Side-chain requirements of a minibinder against a GreA/GreB family elongation factor

A surface that mixes exposed methionine, isoleucine and phenylalanine with polar loops poses a double problem: a binder must cover the nonpolar groups without stranding the hydrogen-bond donors and acceptors beside them. Such a site occurs on the target considered here, a GreA/GreB family elongation factor from Flavobacteriia. A 79-residue minibinder meets it mainly with three strands and part of its second helix. All structures and effects on binding described here are computational predictions, not laboratory measurements.

Target sequence: MKYPRIILDKKEYELIKALIHPISESTSLMNSCISRLREELKTAELFTNGADFPQDVIRLNSIVDVNTPFGIMKIQLVLPENSNSEQKRISILTPMGSALIGYAEKDKIMWEFPNGTHEVEILKVSHSQF

Starting design: NSDRRFVYVEIKVPASEAEAVLERVERRVRRFFREQGVSPSEYFIQPSILRRGDEATVYVFIFHGDEEILRRLRRFLRQ

Predicted starting complex, target first:
């Protein structure tokens, strides 16, 4: 990891915490992903000034290029209410989305696929408005 | 070279229906790939269910290396 902990904007941290608080028993994979995110939130480095936020860190509405065993994927990471599969707007409450939030460019993350755990690499983080 | 290496399905349902909906989506996806002549070893289905109270969301990610086949799958699943 480029940074020792995930990095979040403080307002986004509060939103994410509120979203995951009421989640009940789900599928095994989803439970593991949410449990991991809950643990990462406990030690997250929080930024209160948007101007100081690292530009290479994935945050809400970031557009991310990810290198996976299936090829390079481009997604936009969003809140659940803004999810859209045709536009590749992926909810942070998915296995993929929950694994990416707060990580930086060049980070390598272990991802659980149906055929085993594989490494994925964050290639590029963009913050352009649509 | 393409950023379209997956299809993503998201369905909001009552929590009691979540498993049945997930199974139905999986059956449709497996049938589609079979009809395209794609071996089960060439695609992966990652299903999950997120429960919040009496509501649930079924998430299904489908990974495959052929972009054109995935485009056809996306169209098929809209039906």
């Amino acid at each position: 990891m480029k940074y020792p902990r995930i990095i979040l904007d403080k307002k986004e941290y509060e939103l994410i915490k509120a979203l995951i608080h009421p989640i009940s028993e789900s599928t095994s994979l989803m439970n593991s992903c949410i449990s991991r995110l809950r643990e990462e939130l406990k030690t997250a480095e929080l930024f209160t000034n948007g101007a100081d936020f690292p530009q290479d860190v994935i945050r809400l509405n970031s557009i991310v290029d990810v290198n996976t065993p299936f090829g390079i994927m481009k997604i936009q990471l969003v809140l659940p209410e803004n999810s859209n599969s045709e536009q590749k707007r992926i909810s942070i409450l998915t296995p993929m989305g929950s694994a990416l939030i707060g990580y930086a460019e060049k980070d390598k993350i272990m991802w659980e696929f149906p055929n085993g755990t594989h490494e994925v690499e964050i290639l590029k983080v963009s913050h352009s408005q649509f | 070279n393409s950023d379209r290496r997956f299809v993503y399905v998201e369905i909001k349902v009552p929590a009691s229906e979540a498993e049945a909906v997930l199974e139905r989506v999986e059956r449709r996806v497996r049938r589609f790939f079979r009809e395209q002549g794609v071996s089960p070893s060439e695609y992966f289905i990652q299903p999950s269910i997120l429960r919040r109270g009496d509501e649930a969301t079924v998430y299904v990610f489908i990974f495959h290396g052929d972009e054109e086949i995935l485009r056809r799958l996306r169209r098929f699943l809209r039906q």

Each mutant is built from, and compared with, the best design so far, called the incumbent.

S48V, in the binder's second strand, makes the modelled interaction far weaker. The original serine rests against target Met30, whereas the valine mutant cannot be placed on the target with confidence. The position may have little room for a branched, nonpolar side chain, and serine stays.

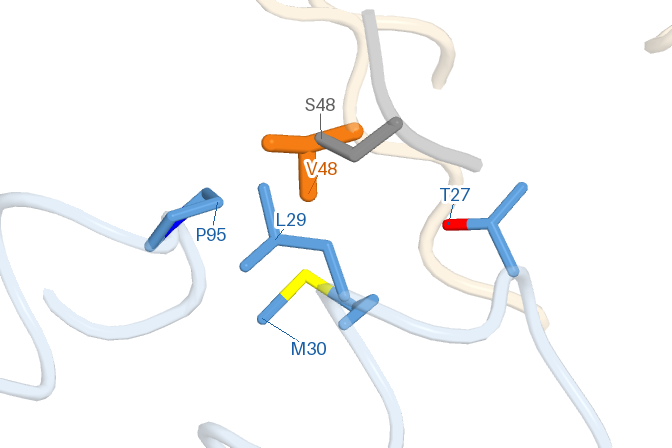
S48V is laid onto the earlier design's pose, with the old side chain gray, the new one orange, and target Thr27, Leu29, Met30 and Pro95 blue. In every panel, a dashed line is a polar contact in that particular model; only those that persist from model to model count as bonds in the text.

R74K, in the second helix, leaves predicted binding about the same. The arginine lies near the like charge of target Lys88, while the lysine lies against target Glu86. Both are flexible cations, which may be why the exchange matters little. It is not adopted.

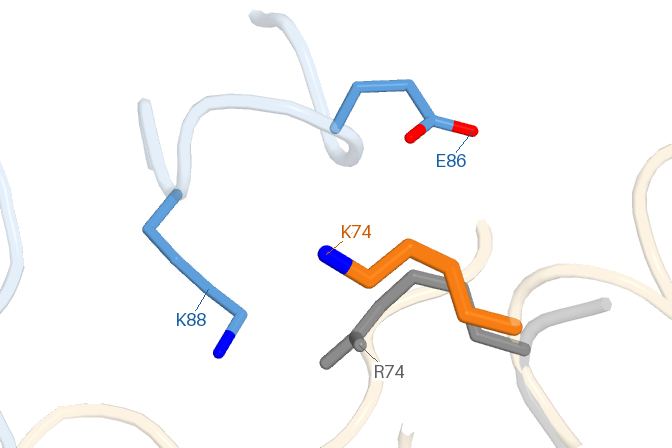
R74K is shown with target Glu86 and Lys88.

With R5K, in the first strand, the design is about as likely to bind, by the model. Either side chain lies across target Phe70, Gly71 and Met73, presumably using its aliphatic stem. Binder Leu50 also reaches target Ile34, to no evident advantage, and the incumbent stands.

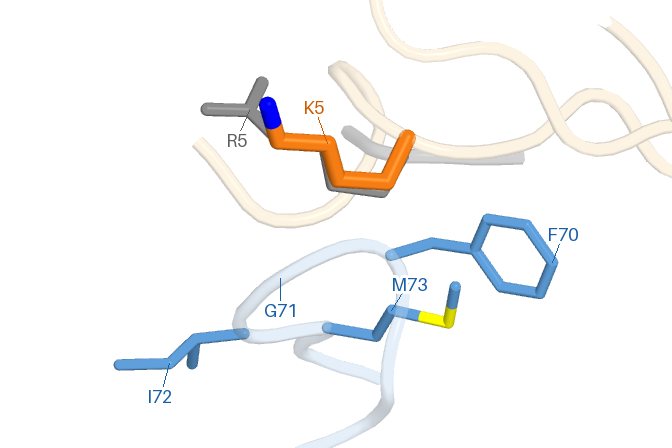
R5K appears beside target Phe70, Gly71, Ile72 and Met73.

Y8L+E10Y, also in the first strand, greatly weakens the modelled interaction. In the incumbent, both Tyr8 and Glu10 hydrogen-bond to target Ser83, and the tyrosine covers target Ser85, Ile90 and Thr94. The mutant has no reliable placement and is discarded. Lost hydrogen bonds, the missing ring at position 8 or new bulk at position 10 could each be responsible.

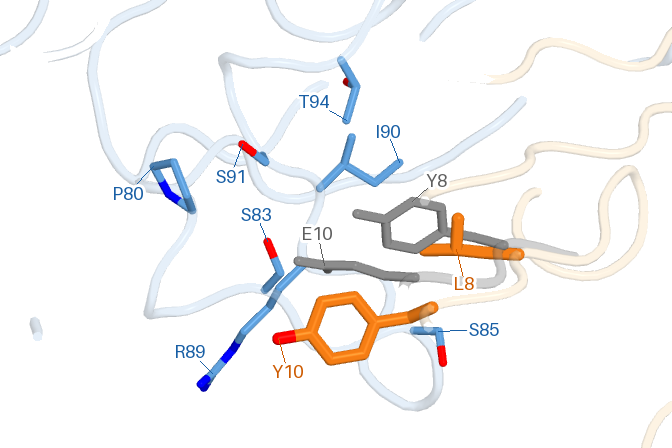
Y8L+E10Y is shown among target residues including Ser83, Ser85, Ile90 and Thr94.

Q46Y, in the second strand, makes no clear difference to the modelled interaction. Binder Gln46 touches target Leu29 and Pro114 and hydrogen-bonds to the backbone of Glu112. Tyrosine preserves these contacts and adds target Pro95 and Phe113, but binder Arg5 leaves target Phe70, Gly71 and Met73. Gain and loss may cancel, and glutamine remains.

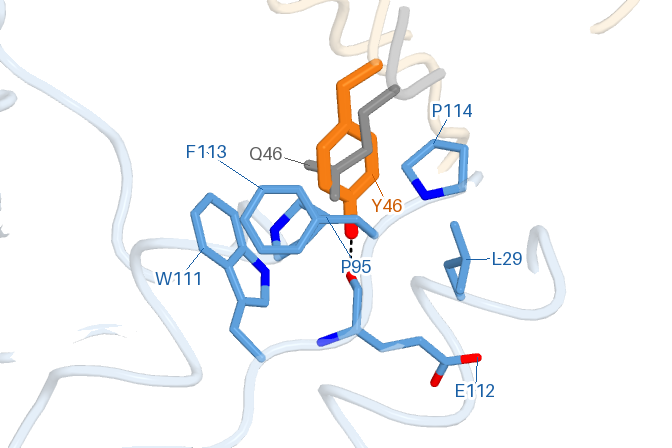
Q46Y is drawn with target Leu29, Pro95 and Trp111 through Pro114.

Predicted binding is likewise steady under F44Y, on the same strand. Both rings sit against target Phe70, Pro114 and Asn115, and the added hydroxyl finds no apparent partner. The incumbent keeps phenylalanine.

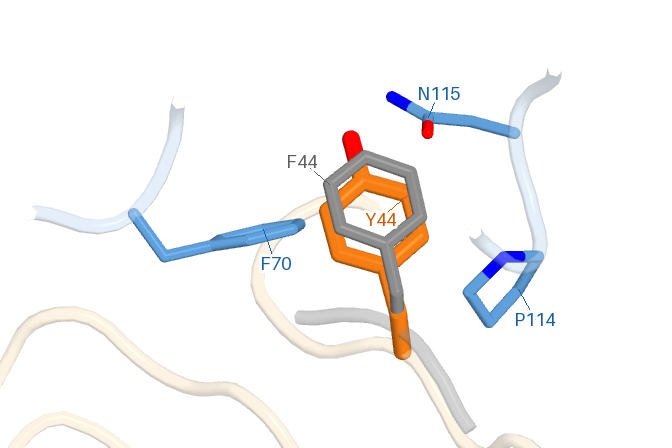
F44Y is shown against target Phe70, Pro114 and Asn115.

The S48L mutant is far less likely to bind, by the model, and is rejected. With leucine replacing the serine next to target Met30, no dependable binding arrangement emerges. Since valine behaves alike despite its different branching, the likely difficulty is greater size or loss of the hydroxyl.

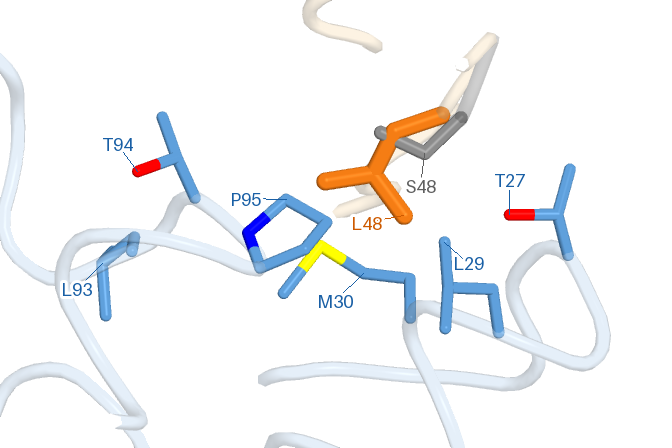
S48L is laid onto the earlier design's pose near target Thr27, Leu29, Met30 and Leu93 through Pro95.

Y43R, in the loop before the second strand, makes the modelled interaction stronger, and this mutant becomes the incumbent. Neither tyrosine nor arginine touches the target consistently, so the contacts do not explain the gain. An indirect effect on loop conformation or surface charge is possible.

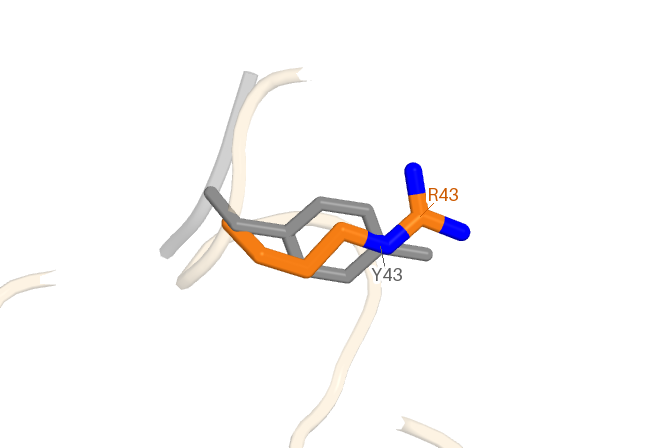
Y43R is shown with no target residue close enough to be drawn.

Under Q46E+F61Y the modelled interaction becomes much weaker. The incumbent's Gln46 bonds to the backbone of target Glu112, and its Phe61, in the third strand, covers target Ile90, Thr94 and Met96. The mutant cannot be positioned reliably and is dropped. Both edits add polarity to largely nonpolar surroundings, and this comparison cannot separate them.

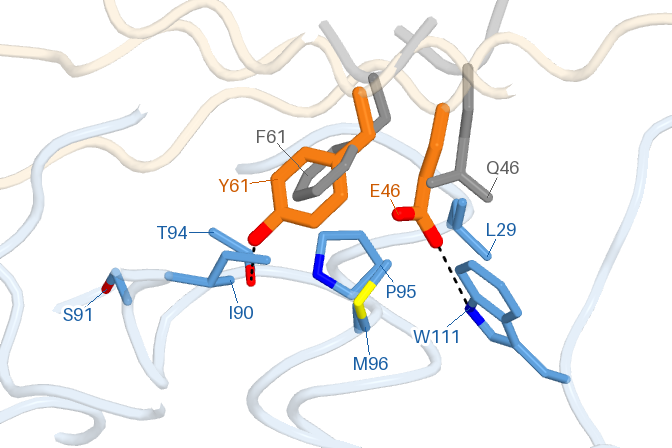
Q46E+F61Y appears with target residues including Leu29, Ile90, Thr94 and Met96.

F6E, in the first strand, leaves the design far less likely to bind, by the model. Binder Phe6 nestles among target Met73, Ile75, Lys88 and Ile90, with a hydrogen bond from its backbone to Lys88. Glutamate yields no convincing complex, probably because burying a carboxylate here costs more than the nearby lysine can repay. Phenylalanine is retained.

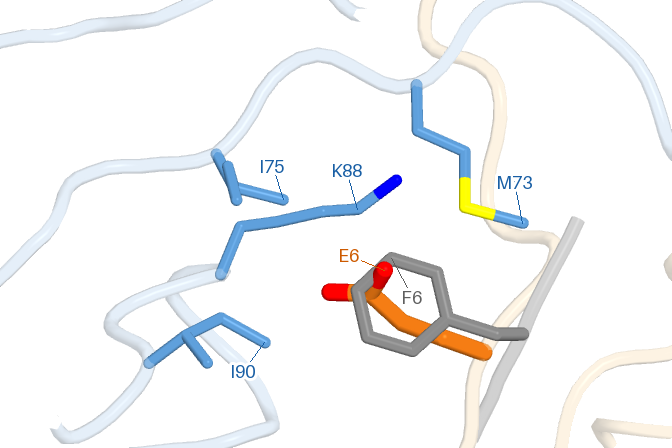
F6E is shown among target Met73, Ile75, Lys88 and Ile90.

Q46E alone sharply weakens the modelled interaction and is also rejected. The contacts with target Leu29, Pro114 and Glu112 give way to an uncertain placement. Glutamine and the tolerated tyrosine are both neutral and can donate a hydrogen bond to a backbone carbonyl, whereas charged glutamate cannot, which plausibly explains the pattern. This edit suffices to account for the result of Q46E+F61Y, leaving the effect of F61Y unknown.

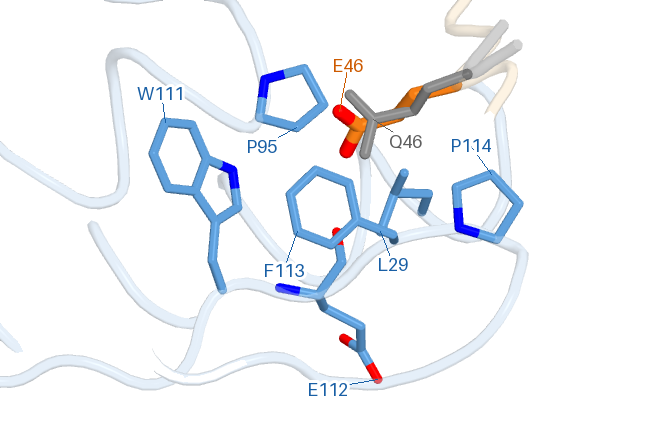
Q46E is drawn beside target Leu29, Pro95 and Trp111 through Pro114.

With Y8F the design is more likely to bind, by the model, and the edit is carried forward. Removing the hydroxyl costs the hydrogen bond to target Ser83, and the ring trades target Thr94 for Asn84 while keeping Ser85 and Ile90. Its backbone bond to Ser85 survives. Elsewhere, binder Arg74 gains target Glu86 and binder Ser48 loses target Met30. The hydroxyl appears dispensable, and the ring may settle better without it.

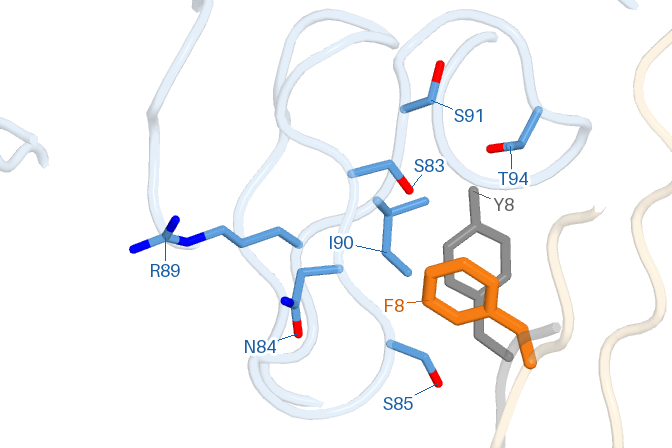
Y8F is shown with target residues including Ser83, Asn84, Ser85, Ile90 and Thr94.

I49R, in the second strand, gives a weaker modelled interaction and is not kept. Both residues touch target Thr27 and make the same backbone hydrogen bonds to it. Binder Arg51 gains a salt bridge with target Glu25 but loses a backbone hydrogen bond to Ser24, and binder Tyr59 parts from target Met30. Isoleucine favors strand geometry and may hold this segment in better register with the target loop.

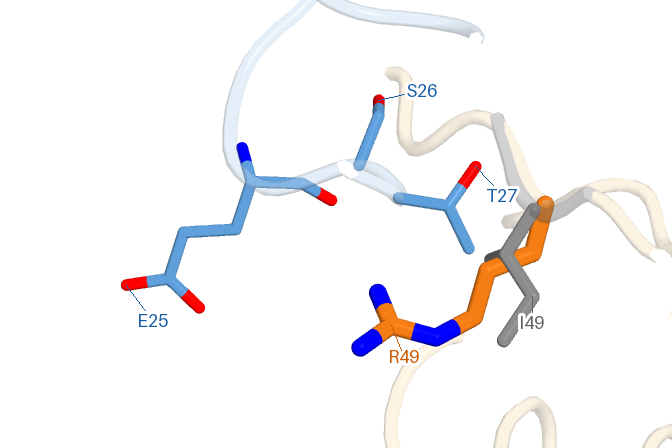
I49R appears alongside target Glu25, Ser26 and Thr27.

Y59T+R74H strengthens the modelled interaction and supplies the next incumbent. In the third strand, Tyr59 lies against target Met30 and Thr94, while threonine only grazes Thr94. In the helix, Arg74 by now hydrogen-bonds to target Ser85; histidine gives up that bonding and rests on Ser85 and Glu86, without the like-charge approach to target Lys88. Binder Ser48 regains target Met30 as binder Leu50 loses it. Reduced crowding or repulsion could contribute, but neither edit can be credited alone.

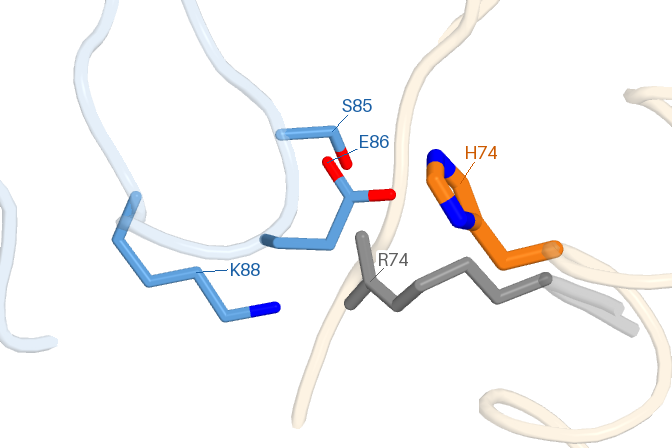
R74H is shown near target Ser85, Glu86 and Lys88.

The N1S+F61H mutant is less likely to bind, by the model, so the incumbent holds. Neither residue at the binder's amino terminus has a lasting target contact. Histidine at position 61 keeps target Thr94 and Met96 but loses Ile90, although binder Phe8 gains target Ser83 and binder Arg51 bonds to the backbone of target Glu25. The smaller, more polar ring is a plausible cause, though it is not tested separately.

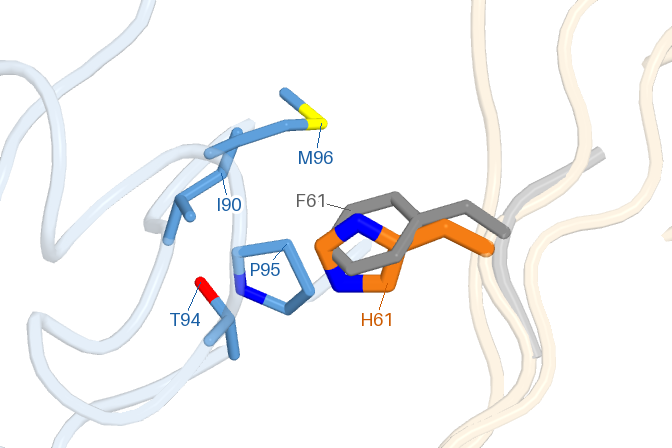
F61H is drawn with target Ile90, Thr94, Pro95 and Met96.

With R4L+L50V the modelled interaction gets stronger, and both edits are adopted. Binder Arg4, in a loop, has no persistent contact at this stage, whereas leucine lies against target Phe70 and forms a backbone-to-backbone hydrogen bond with it. In the second strand, Val50 keeps target Ile23 and exchanges Ile34 and Leu93 for Met30. Binder Asp3 and Phe8 gain target Gly71 and Ser83, respectively, and the backbone of binder Ile49 bonds to target Ser26, while binder Phe44 and Phe63 leave Phe70. Either edit could underlie the gain.

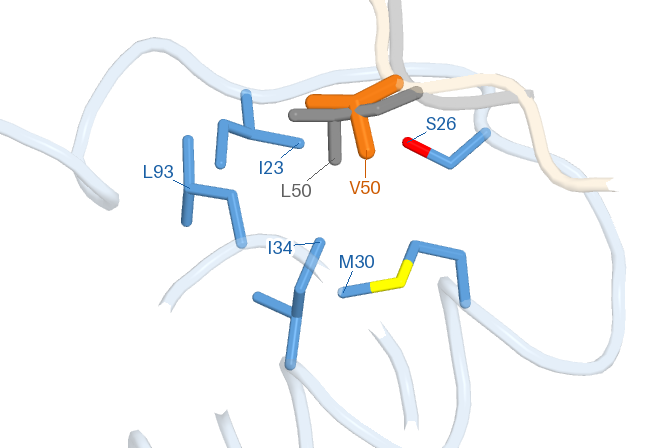
L50V is shown among target Ile23, Ser26, Met30, Ile34 and Leu93.

The reversion V50L leaves the modelled interaction essentially unchanged, and valine stays. Leucine retains target Ile23 and Met30 and recovers Ile34 and Leu93, while binder Ile49 loses its bond to target Ser26. Because either residue serves at position 50, the preceding gain probably comes from R4L.

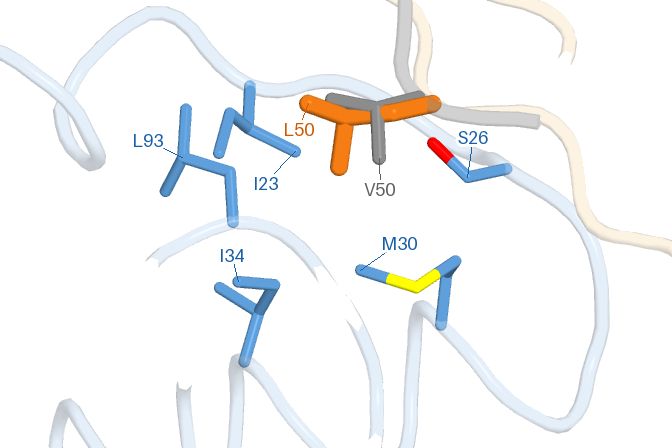
V50L is shown among target Ile23, Ser26, Met30, Ile34 and Leu93.

The best design overall carries R4L+Y8F+Y43R+L50V+Y59T+R74H. Its interface is confidently predicted, and by the model it is far more likely to bind than the starting design.

Final design: NSDLRFVFVEIKVPASEAEAVLERVERRVRRFFREQGVSPSERFIQPSIVRRGDEATVTVFIFHGDEEILRRLHRFLRQ

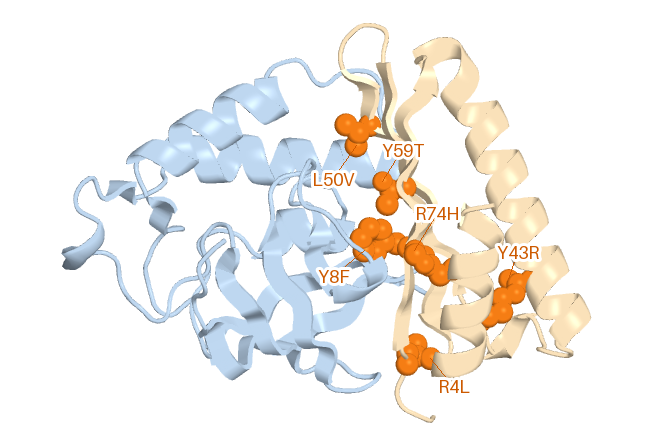
The final complex is shown with the target pale blue, the binder pale orange, and side chains that differ from the start as orange spheres.

For this target, the predictions favor a sheet that presents nonpolar rings to the hydrophobic surface. Binder Phe6 covers target Met73, Ile75 and Ile90, and binder Phe61 covers target Ile90, Thr94 and Met96, supported by the unvaried binder Phe63. At the margins they favor phenylalanine over tyrosine at binder position 8, and leucine at position 4 against target Phe70. Position 44 accepts phenylalanine or tyrosine, and position 50 valine or leucine.

Along the second strand, the predictions favor a neutral hydrogen-bond donor at position 46 for the backbone of target Glu112, a small serine at 48, and isoleucine over arginine at 49, where the binder's backbone pairs with target Thr27. Binder Thr59 and His74 are supported only as a pair, and Arg43 helps for reasons the contacts do not reveal. The changes to avoid, by the model, are a carboxylate at position 6 or 46, a larger aliphatic side chain at 48, and the combinations Y8L+E10Y and, less severely, N1S+F61H.